Designing a minibinder against a phage-related protein

Target, a phage-related protein or one domain of it: MDDDEDIIEIPLRPLVWMGDSLKNIRSFPEDVRASLGYSLQLVQAGETPMDAKLFKGVGSSVYEIVKRYDTDTYRAVYAVKIGEKIYVLHVFQKKSKQGIKTPQADVDLIKQRYKDAVAREKQQ

Starting minibinder, 86 residues: MELSREFFVELLRAAQREYKRVIKREKIDYRGASKKERERVRKEARKAIAELLVEILIKKKGFSEKKAEKFAERFLRKYFVFEIED

This is the structural model for those sequences.
Amino acid sequence: MDDDEDIIEIPLRPLVWMGDSLKNIRSFPEDVRASLGYSLQLVQAGETPMDAKLFKGVGSSVYEIVKRYDTDTYRAVYAVKIGEKIYVLHVFQKKSKQGIKTPQADVDLIKQRYKDAVAREKQQ
Amino acid sequence: MELSREFFVELLRAAQREYKRVIKREKIDYRGASKKERERVRKEARKAIAELLVEILIKKKGFSEKKAEKFAERFLRKYFVFEIED
Repeated sequence: MDDDEDIIEIPLRPLVWMGDSLKNIRSFPEDVRASLGYSLQLVQAGETPMDAKLFKGVGSSVYEIVKRYDTDTYRAVYAVKIGEKIYVLHVFQKKSKQGIKTPQADVDLIKQRYKDAVAREKQQ
Repeated sequence: MELSREFFVELLRAAQREYKRVIKREKIDYRGASKKERERVRKEARKAIAELLVEILIKKKGFSEKKAEKFAERFLRKYFVFEIED
């Protein structure tokens, strides 16, 4: 049986992990990593996951995937219209005691990385 | 033969739904679960997804059972979310 004939070449838009986003997702519980990974693969295929919602106040077509696990949420914020790539701007855990709103420090980081992603795409 | 993007998305969505179904059924609590129990549930999820993908491939693409099993295994090795665990 020829293994090379069964290899799938499905066009997926590449992920670009800004800053420590990849490090952060690797630190998450296994089920959370798996669930976020599936959602991000759908984004790479041109779909909006059911658990993604618009993340306002940063830029055009920025979305947030939210996964609940135990008493915390785990979030991945990404941008889809900067170019052909998917920019994962920030990945973070939000503990239940921190209230509902995304902390301002995380918002500010997402804003800066959005600007960085736009600048990076223009240099290509 | 390359799969269409639409069919690829169908396989991804099926895998995601099945993963969530197995995890919910097992009611695993990572704060109290042993490493062995987490590994068991993950293996069960991967096995269940493989079986579902094989059924889809046979029914919708006419694969033989052996070809469908090989394809599903390669799909999961490449696109199962465990690839970001490094």

The site combined an acidic N-terminal stretch of the target, the hydrophobic I8, I10 and L12 that followed it, and a helical face bearing D31, R33, Y38, Q41 and L42. The binder met it with helices 1 and 3 and nearby loops. All structures and binding effects here were computed, and would need to be confirmed by experiment. Each mutant was made from the best design so far, called the template, and its edits were carried forward only if it ranked higher.

1. The first mutant was L12F+K70N. Binder L12, in helix 1, had rested against target L42, and K70, in helix 3, against target D3. The predicted verdict was a loss. The mutant could not be placed reliably on the target, so no contacts showed whether the added bulk or the missing charge was responsible.

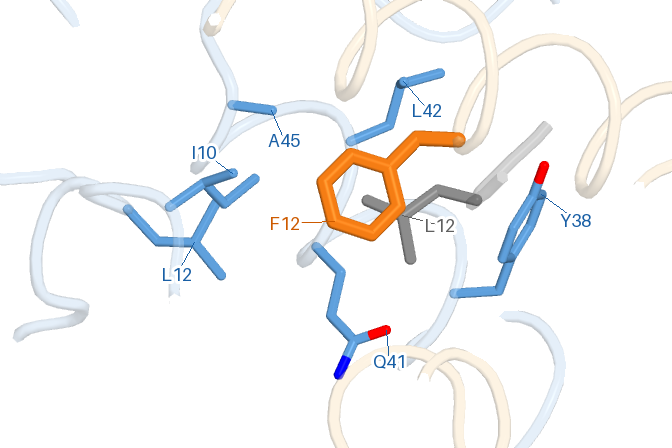
L12F near target Y38, Q41 and L42, with the old side chain gray, the new one orange and target residues blue. In every panel, a dashed line is a polar contact in that particular model; some don't hold up in repeat predictions, and the text doesn't count them.

2. Q16K+Y30L changed a helix 1 glutamine lying against target Y38 and a loop tyrosine touching target D31 and Y69. Prediction placed the mutant above the template, which it replaced. K16 still met target Y38, whereas L30 had no stable partner. The binder shifted, bringing its R5 against target R13 and A45 and its V9 against target L42, while some other contacts lapsed. Helix 1 may have been better seated, but neither edit could be credited alone.

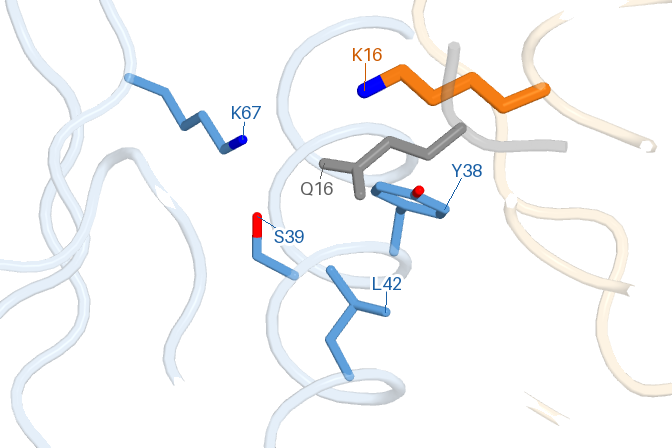
Q16K beside target Y38, S39, L42 and K67.

3. E2D+F82S altered loops at opposite ends of the binder, where E2 had contacted target P11 and F82 had only grazed target A34. Predicted affinity was far lower than the template's. No dependable model of the complex emerged, and the modest earlier contacts did not explain so large a drop.

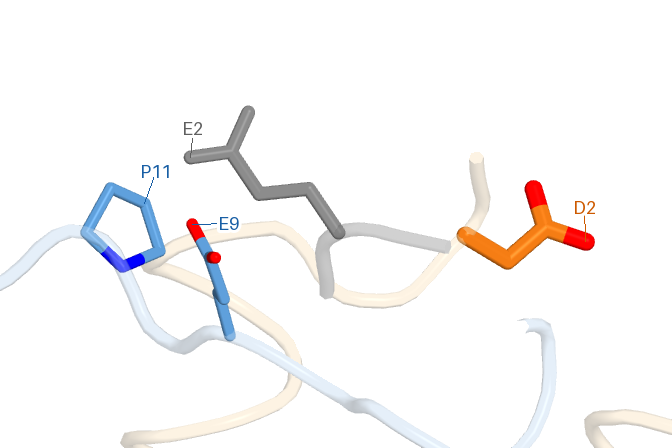
E2D near target E9 and P11, with the mutant laid onto the template's pose.

4. K67R+F71V lay in helix 3, where K67 had brushed target D6 and I8 and F71 had leaned on target I8. The computed verdict was a gain, and both edits were kept. R67 hydrogen-bonded to the backbone of target E5, V71 retained the contact with target I8, and binder M1 joined it there. An aromatic ring thus seemed unnecessary at position 71, while arginine's reach and hydrogen-bond donors plausibly suited the acidic stretch.

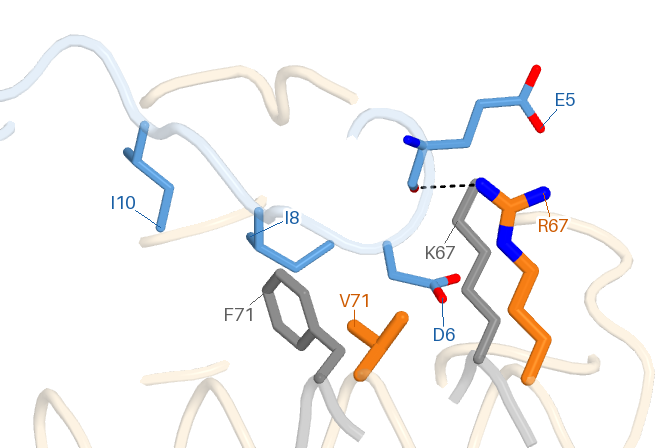
K67R+F71V with target E5, D6, I8 and I10.

5. Next came F8Y+R38K+K70R+F82G. Binder F8, in helix 1, had nestled among target I10, L12, Q41 and A45, and R38, in helix 2, had skimmed target E30. K70 had formed a salt bridge with target D6, and F82 had met target Y38. Modelling put this mutant far below the template. Y8 traded target Q41 and A45 for P11, K38 hydrogen-bonded to target Y69, R70 paired with target E5, and G82 scarcely reached target R33. Binder R5 also lost its salt bridge to target E84. A hydroxyl may have fitted poorly in the largely nonpolar space around position 8, although the other edits clouded that inference.

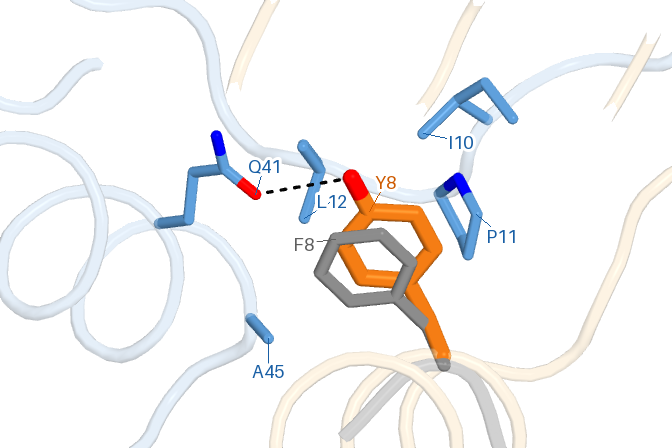
F8Y among target I10, P11, L12, Q41 and A45.

6. E2R+F8M+V81I+E83R replaced the same phenylalanine and three loop residues. E2 had lain against target P11, while V81 and E83 had lightly touched target A34 and Q41, respectively. Expected affinity was far lower than the template's. In a shifted complex, R2 formed a salt bridge with target E9, I81 met target A34, and R83 found no lasting partner. M8, like tyrosine before it, lost target Q41 and A45, and binder L3 lost its backbone hydrogen bond to target E9. The new contacts apparently could not offset the disturbance around helix 1.

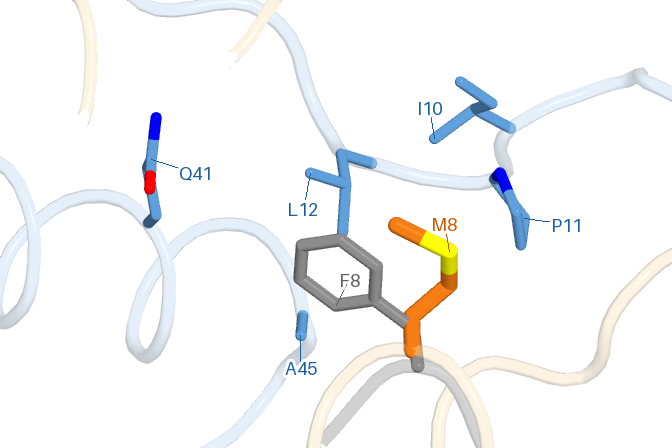
F8M among target I10, P11, L12, Q41 and A45.

7. The edits here were L3Q+R5Q+R67I+K70I. Binder L3 had touched target I8 and paired backbones with target E9, and R5 had engaged target P11, R13, A45 and E84. In helix 3, R67 had bonded to target E5 and K70 to target D6. The predicted verdict was a large loss, with no trustworthy bound arrangement. Removing three positive charges opposite an acidic surface was one plausible cause, and making position 3 polar was another.

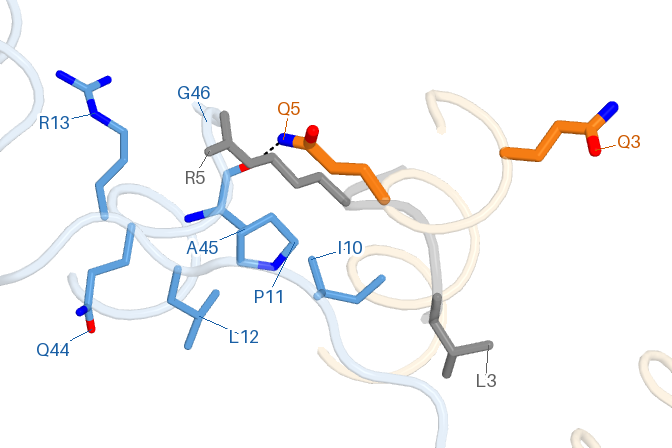
R5Q and L3Q near target P11, R13 and A45.

8. F8Y+L12I changed neighbouring turns of helix 1. Binder F8 had contacted target I10, L12, Q41 and A45, and binder L12 had covered target Y38, Q41 and L42. The calculation ranked the pair far below the template. Y8 touched only target I10 and P11, I12 lost target Y38, and the binder moved, shedding N-terminal contacts. Every replacement of F8 had now lost target Q41, suggesting a close fit for phenylalanine, though the branching of isoleucine near the backbone might also have hurt.

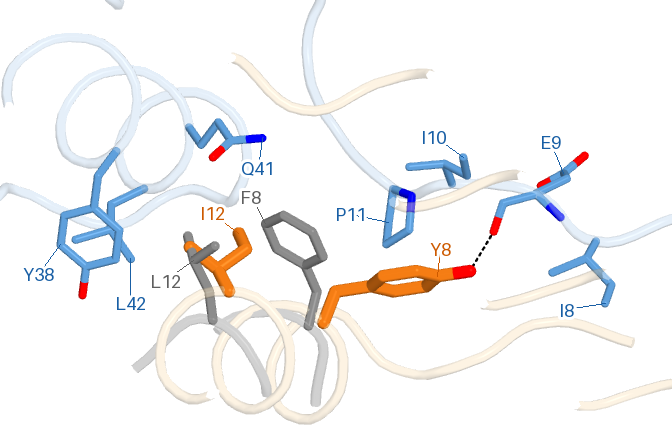
F8Y+L12I with target I10, P11, Y38, Q41 and L42.

9. R38S+R74K exchanged two arginines. R38 had made glancing contact with target E30, while R74, in helix 3, had lain along target D6 and hydrogen-bonded to its backbone. Computed affinity was far lower than the template's, and the mutant's position was uncertain. Lysine keeps arginine's charge but not its hydrogen-bonding geometry, which may have mattered, as may the charge lost at position 38.

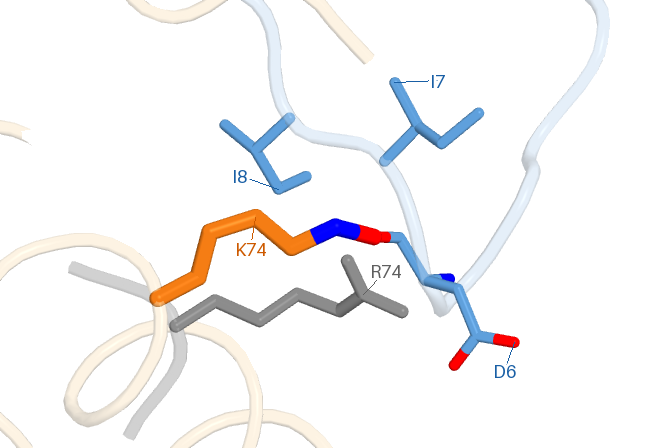
R74K beside target D6, I7 and I8.

10. E2N+R31P+V41A+K70R was spread across the binder. E2 had touched target P11, loop residue R31 had grazed target D31 and Y69, and K70 had paired with target D6. V41, in helix 2, had made no consistent target contact. The modelled verdict was a large loss. Without a reliable complex to inspect, it could not be traced to any one edit.

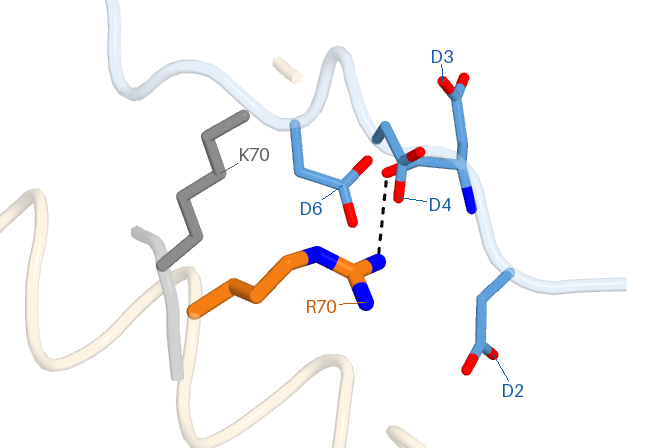
K70R near target D2, D3, D4 and D6.

11. E2Q+V9R replaced the glutamate beside target P11 and a helix 1 valine resting on target L42 and E47. Prediction set the mutant far below the template and left its placement unresolved. Although arginine could in principle pair with target E47, its long, charged side chain may have been unsuited to the space against target L42. The share due to E2Q was unknown.

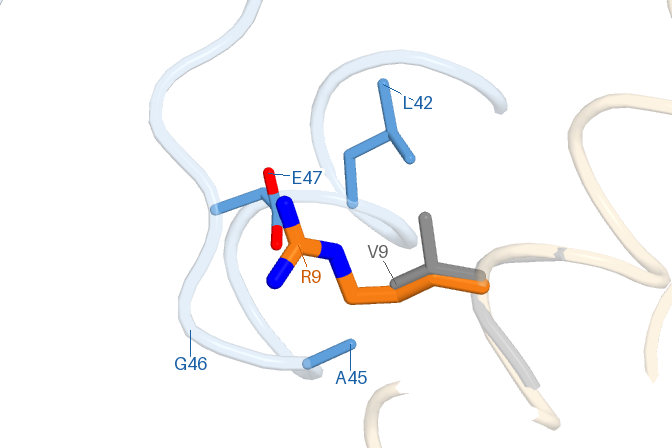
V9R near target L42, A45 and E47, with the mutant laid onto the template's pose.

12. In R13H+R38K, the old helix 1 residue R13 had formed a salt bridge with target E47, and R38 had just reached target E30. Predicted affinity was far lower than the template's. No credible binding mode was found. Histidine is shorter than arginine and mostly uncharged at neutral pH, so a broken salt bridge was a reasonable guess, but R38K could also have contributed.

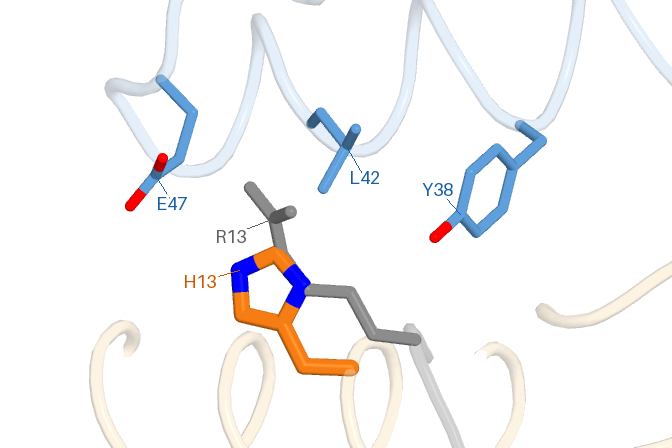
R13H with target Y38, L42 and E47.

13. L3E+Y79F changed the leucine adjoining target I8 and E9 and a helix 3 tyrosine set against target I10, L12 and Q41. The computed verdict was a large loss. E3 held no stable contact, F79 only brushed target Q41, and binder M1 and E2 lost contacts too. The shifted binder also brought its R42 near the like-charged target R33. A glutamate was probably unwelcome beside the hydrophobic I8 and acidic E9 of the target, though the missing tyrosine hydroxyl may have added to the cost.

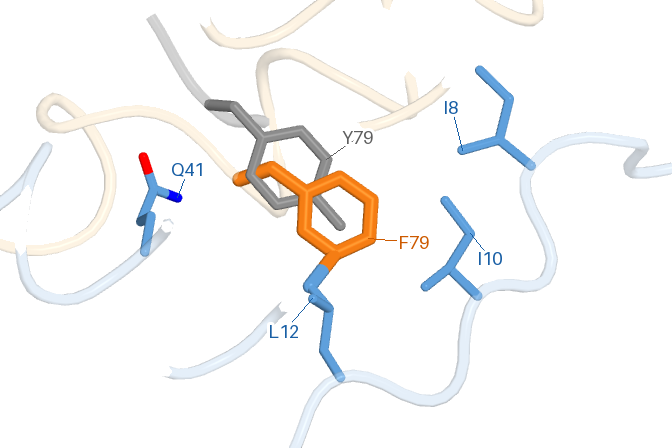
Y79F among target I8, I10, L12 and Q41.

14. Y19R+R31P altered a helix 1 tyrosine that had no firm target contact in the template, and the loop arginine that had skimmed target D31 and Y69. Modelling placed the mutant above the template, and both edits were carried forward. R19 formed a salt bridge with target D31, while P31 lightly touched target Y69. Elsewhere, binder M1 gained a backbone hydrogen bond to target D4, and binder L53 met target I8. The new charge pair may have helped, as may a loop stiffened by proline.

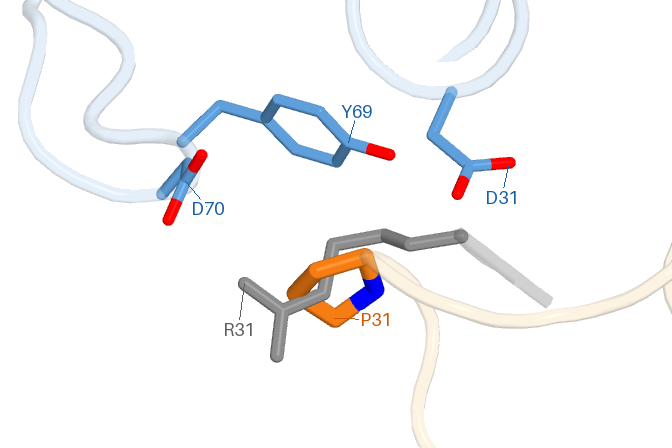
R31P near target D31, Y69 and D70.

15. E2N+G32K+K70R+E85P followed. E2 had contacted target P11, G32 and K70 had lacked steady partners in this template, and E85, in the C-terminal tail, had grazed target R26. Expected affinity was higher, and this mutant became the template. P85 settled among target L15, G37, L40 and Q41, and binder I84 gained contact with target R33. N2 and R70 only brushed target E9 and D6, respectively, and K32 remained free. Fitting a compact nonpolar ring into a largely hydrophobic patch was the likeliest benefit, although E85P was not tested alone.

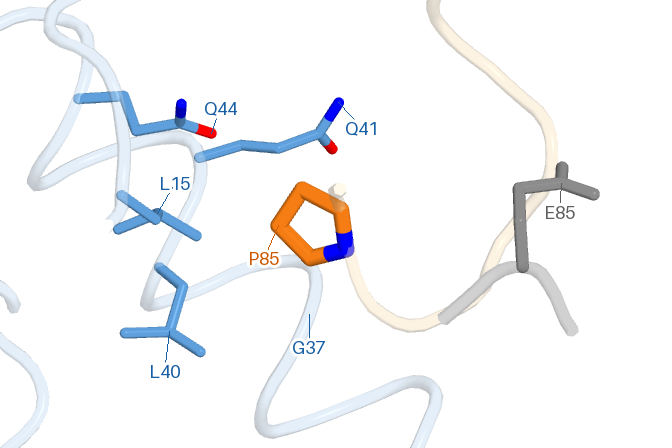
E85P with target L15, G37, L40 and Q41, the old binder laid onto the new pose.

16. R38K+F75L changed an arginine that by now formed a salt bridge with target D31, and a helix 3 phenylalanine spanning target I8 and I10. The predicted verdict was a loss. K38 gave up the bridge and scarcely touched target Y69, although binder R19 picked up target D31. L75 reached target I8 but not I10. Both replacements may have been too small to do the work of the originals.

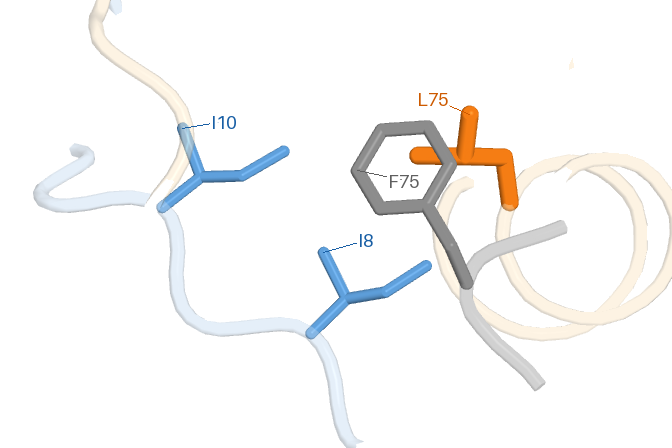
F75L beside target I8 and I10.

17. M1L+F82G edited both terminal loops. M1 had made backbone hydrogen bonds with target D4, I7 and E9 and rested on target E5 and I8, whereas F82 had made faint contact with target A34. The calculation put the mutant far below the template. L1 kept all but the bond to target D4, and the G82 backbone bonded to target Q41, but binder E83 lost its salt bridge to target R33. Glycine may have loosened the tail, consistent with the poor showing of every mutant that shrank F82, though each carried other edits.

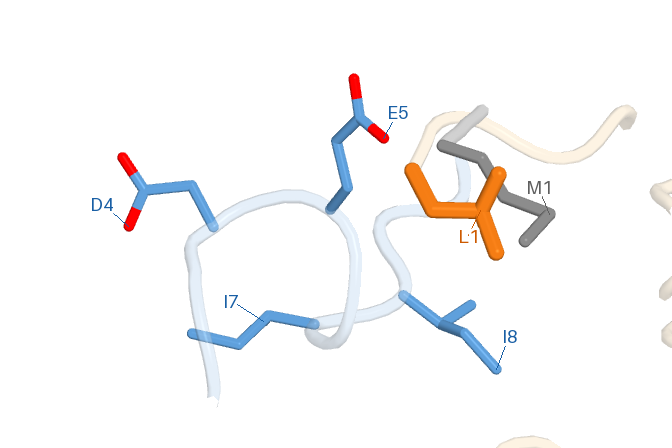
M1L with target D4, E5, I7 and I8.

18. In R74Q+I84A, the old R74 had paired with target D2 and lain against target I7, while I84 had fitted against target W17, I25 and R33. Modelled affinity was lower than the template's. Q74 merely grazed target D6 and I7, A84 had no lasting contact, and its binder neighbours E83 and P85 lost some packing. The missing charge and the reduced hydrophobic bulk were both plausible causes.

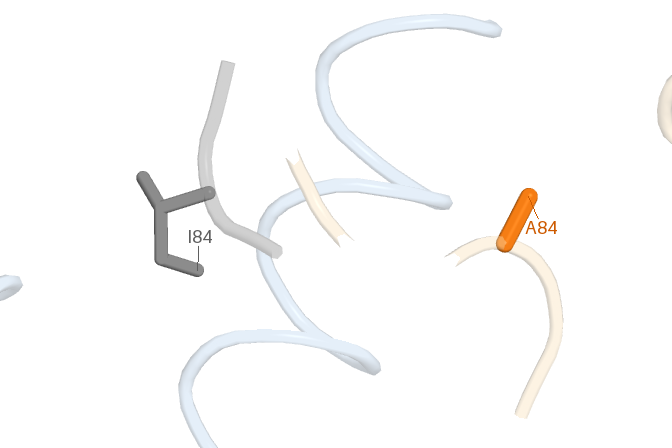
I84A, with the old binder laid onto the new pose and no target residue close enough to be drawn.

The best design was mutant 15, predicted to bind far better than the start. It had accumulated E2N+Q16K+Y19R+Y30L+R31P+G32K+K67R+K70R+F71V+E85P.

Final sequence: MNLSREFFVELLRAAKRERKRVIKREKIDLPKASKKERERVRKEARKAIAELLVEILIKKKGFSEKRAERVAERFLRKYFVFEIPD

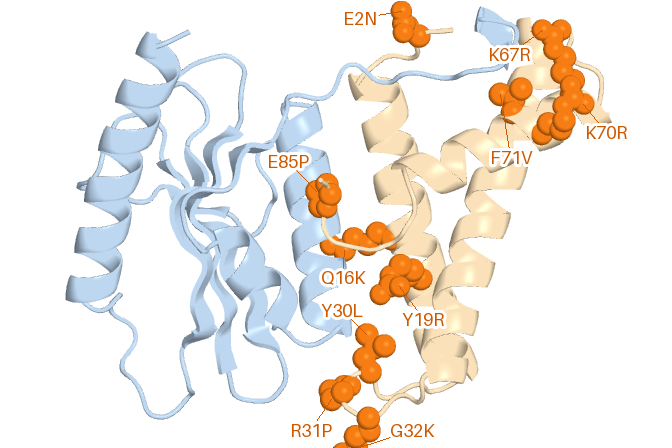
The whole final complex, with the target pale blue, the binder pale orange and side chains that differ from the start as orange spheres.

Because edits always came in groups, the preferences of single positions remained inferences. The predictions favored hydrophobic cover for target I8, I10 and L12, supplied by aromatic rings at binder F8, F75 and Y79 and aliphatic side chains at M1, L3, L53 and V71. Binder M1 and L3 also paired their backbones with the target's N-terminal stretch. Against target L42 and its neighbours, the models favored nonpolar V9 and L12 in the binder, and in its tail they favored I84 against target W17 and I25, with P85 beside target L15 and L40.

Around these patches, the predictions favored complementary charges. Binder R67, R74 and K78 paired with target D6, D2 and E9, respectively, and binder R13, R38 and R42 with target E47, D31 and E30. Binder E83 met target R33, and binder R5 hydrogen-bonded to the backbone of target P11.

The predictions argued against replacing binder F8, putting charge at positions 3 or 9, shrinking F75, F82 or I84, or exchanging the arginines at 5, 13, 38, 67 and 74, even for lysine at 38 and 74. A poorly ranked mutant did not condemn all its edits, however: E2N, R31P and K70R all appeared in mutant 10, and all ended up in the design the predictions favored most.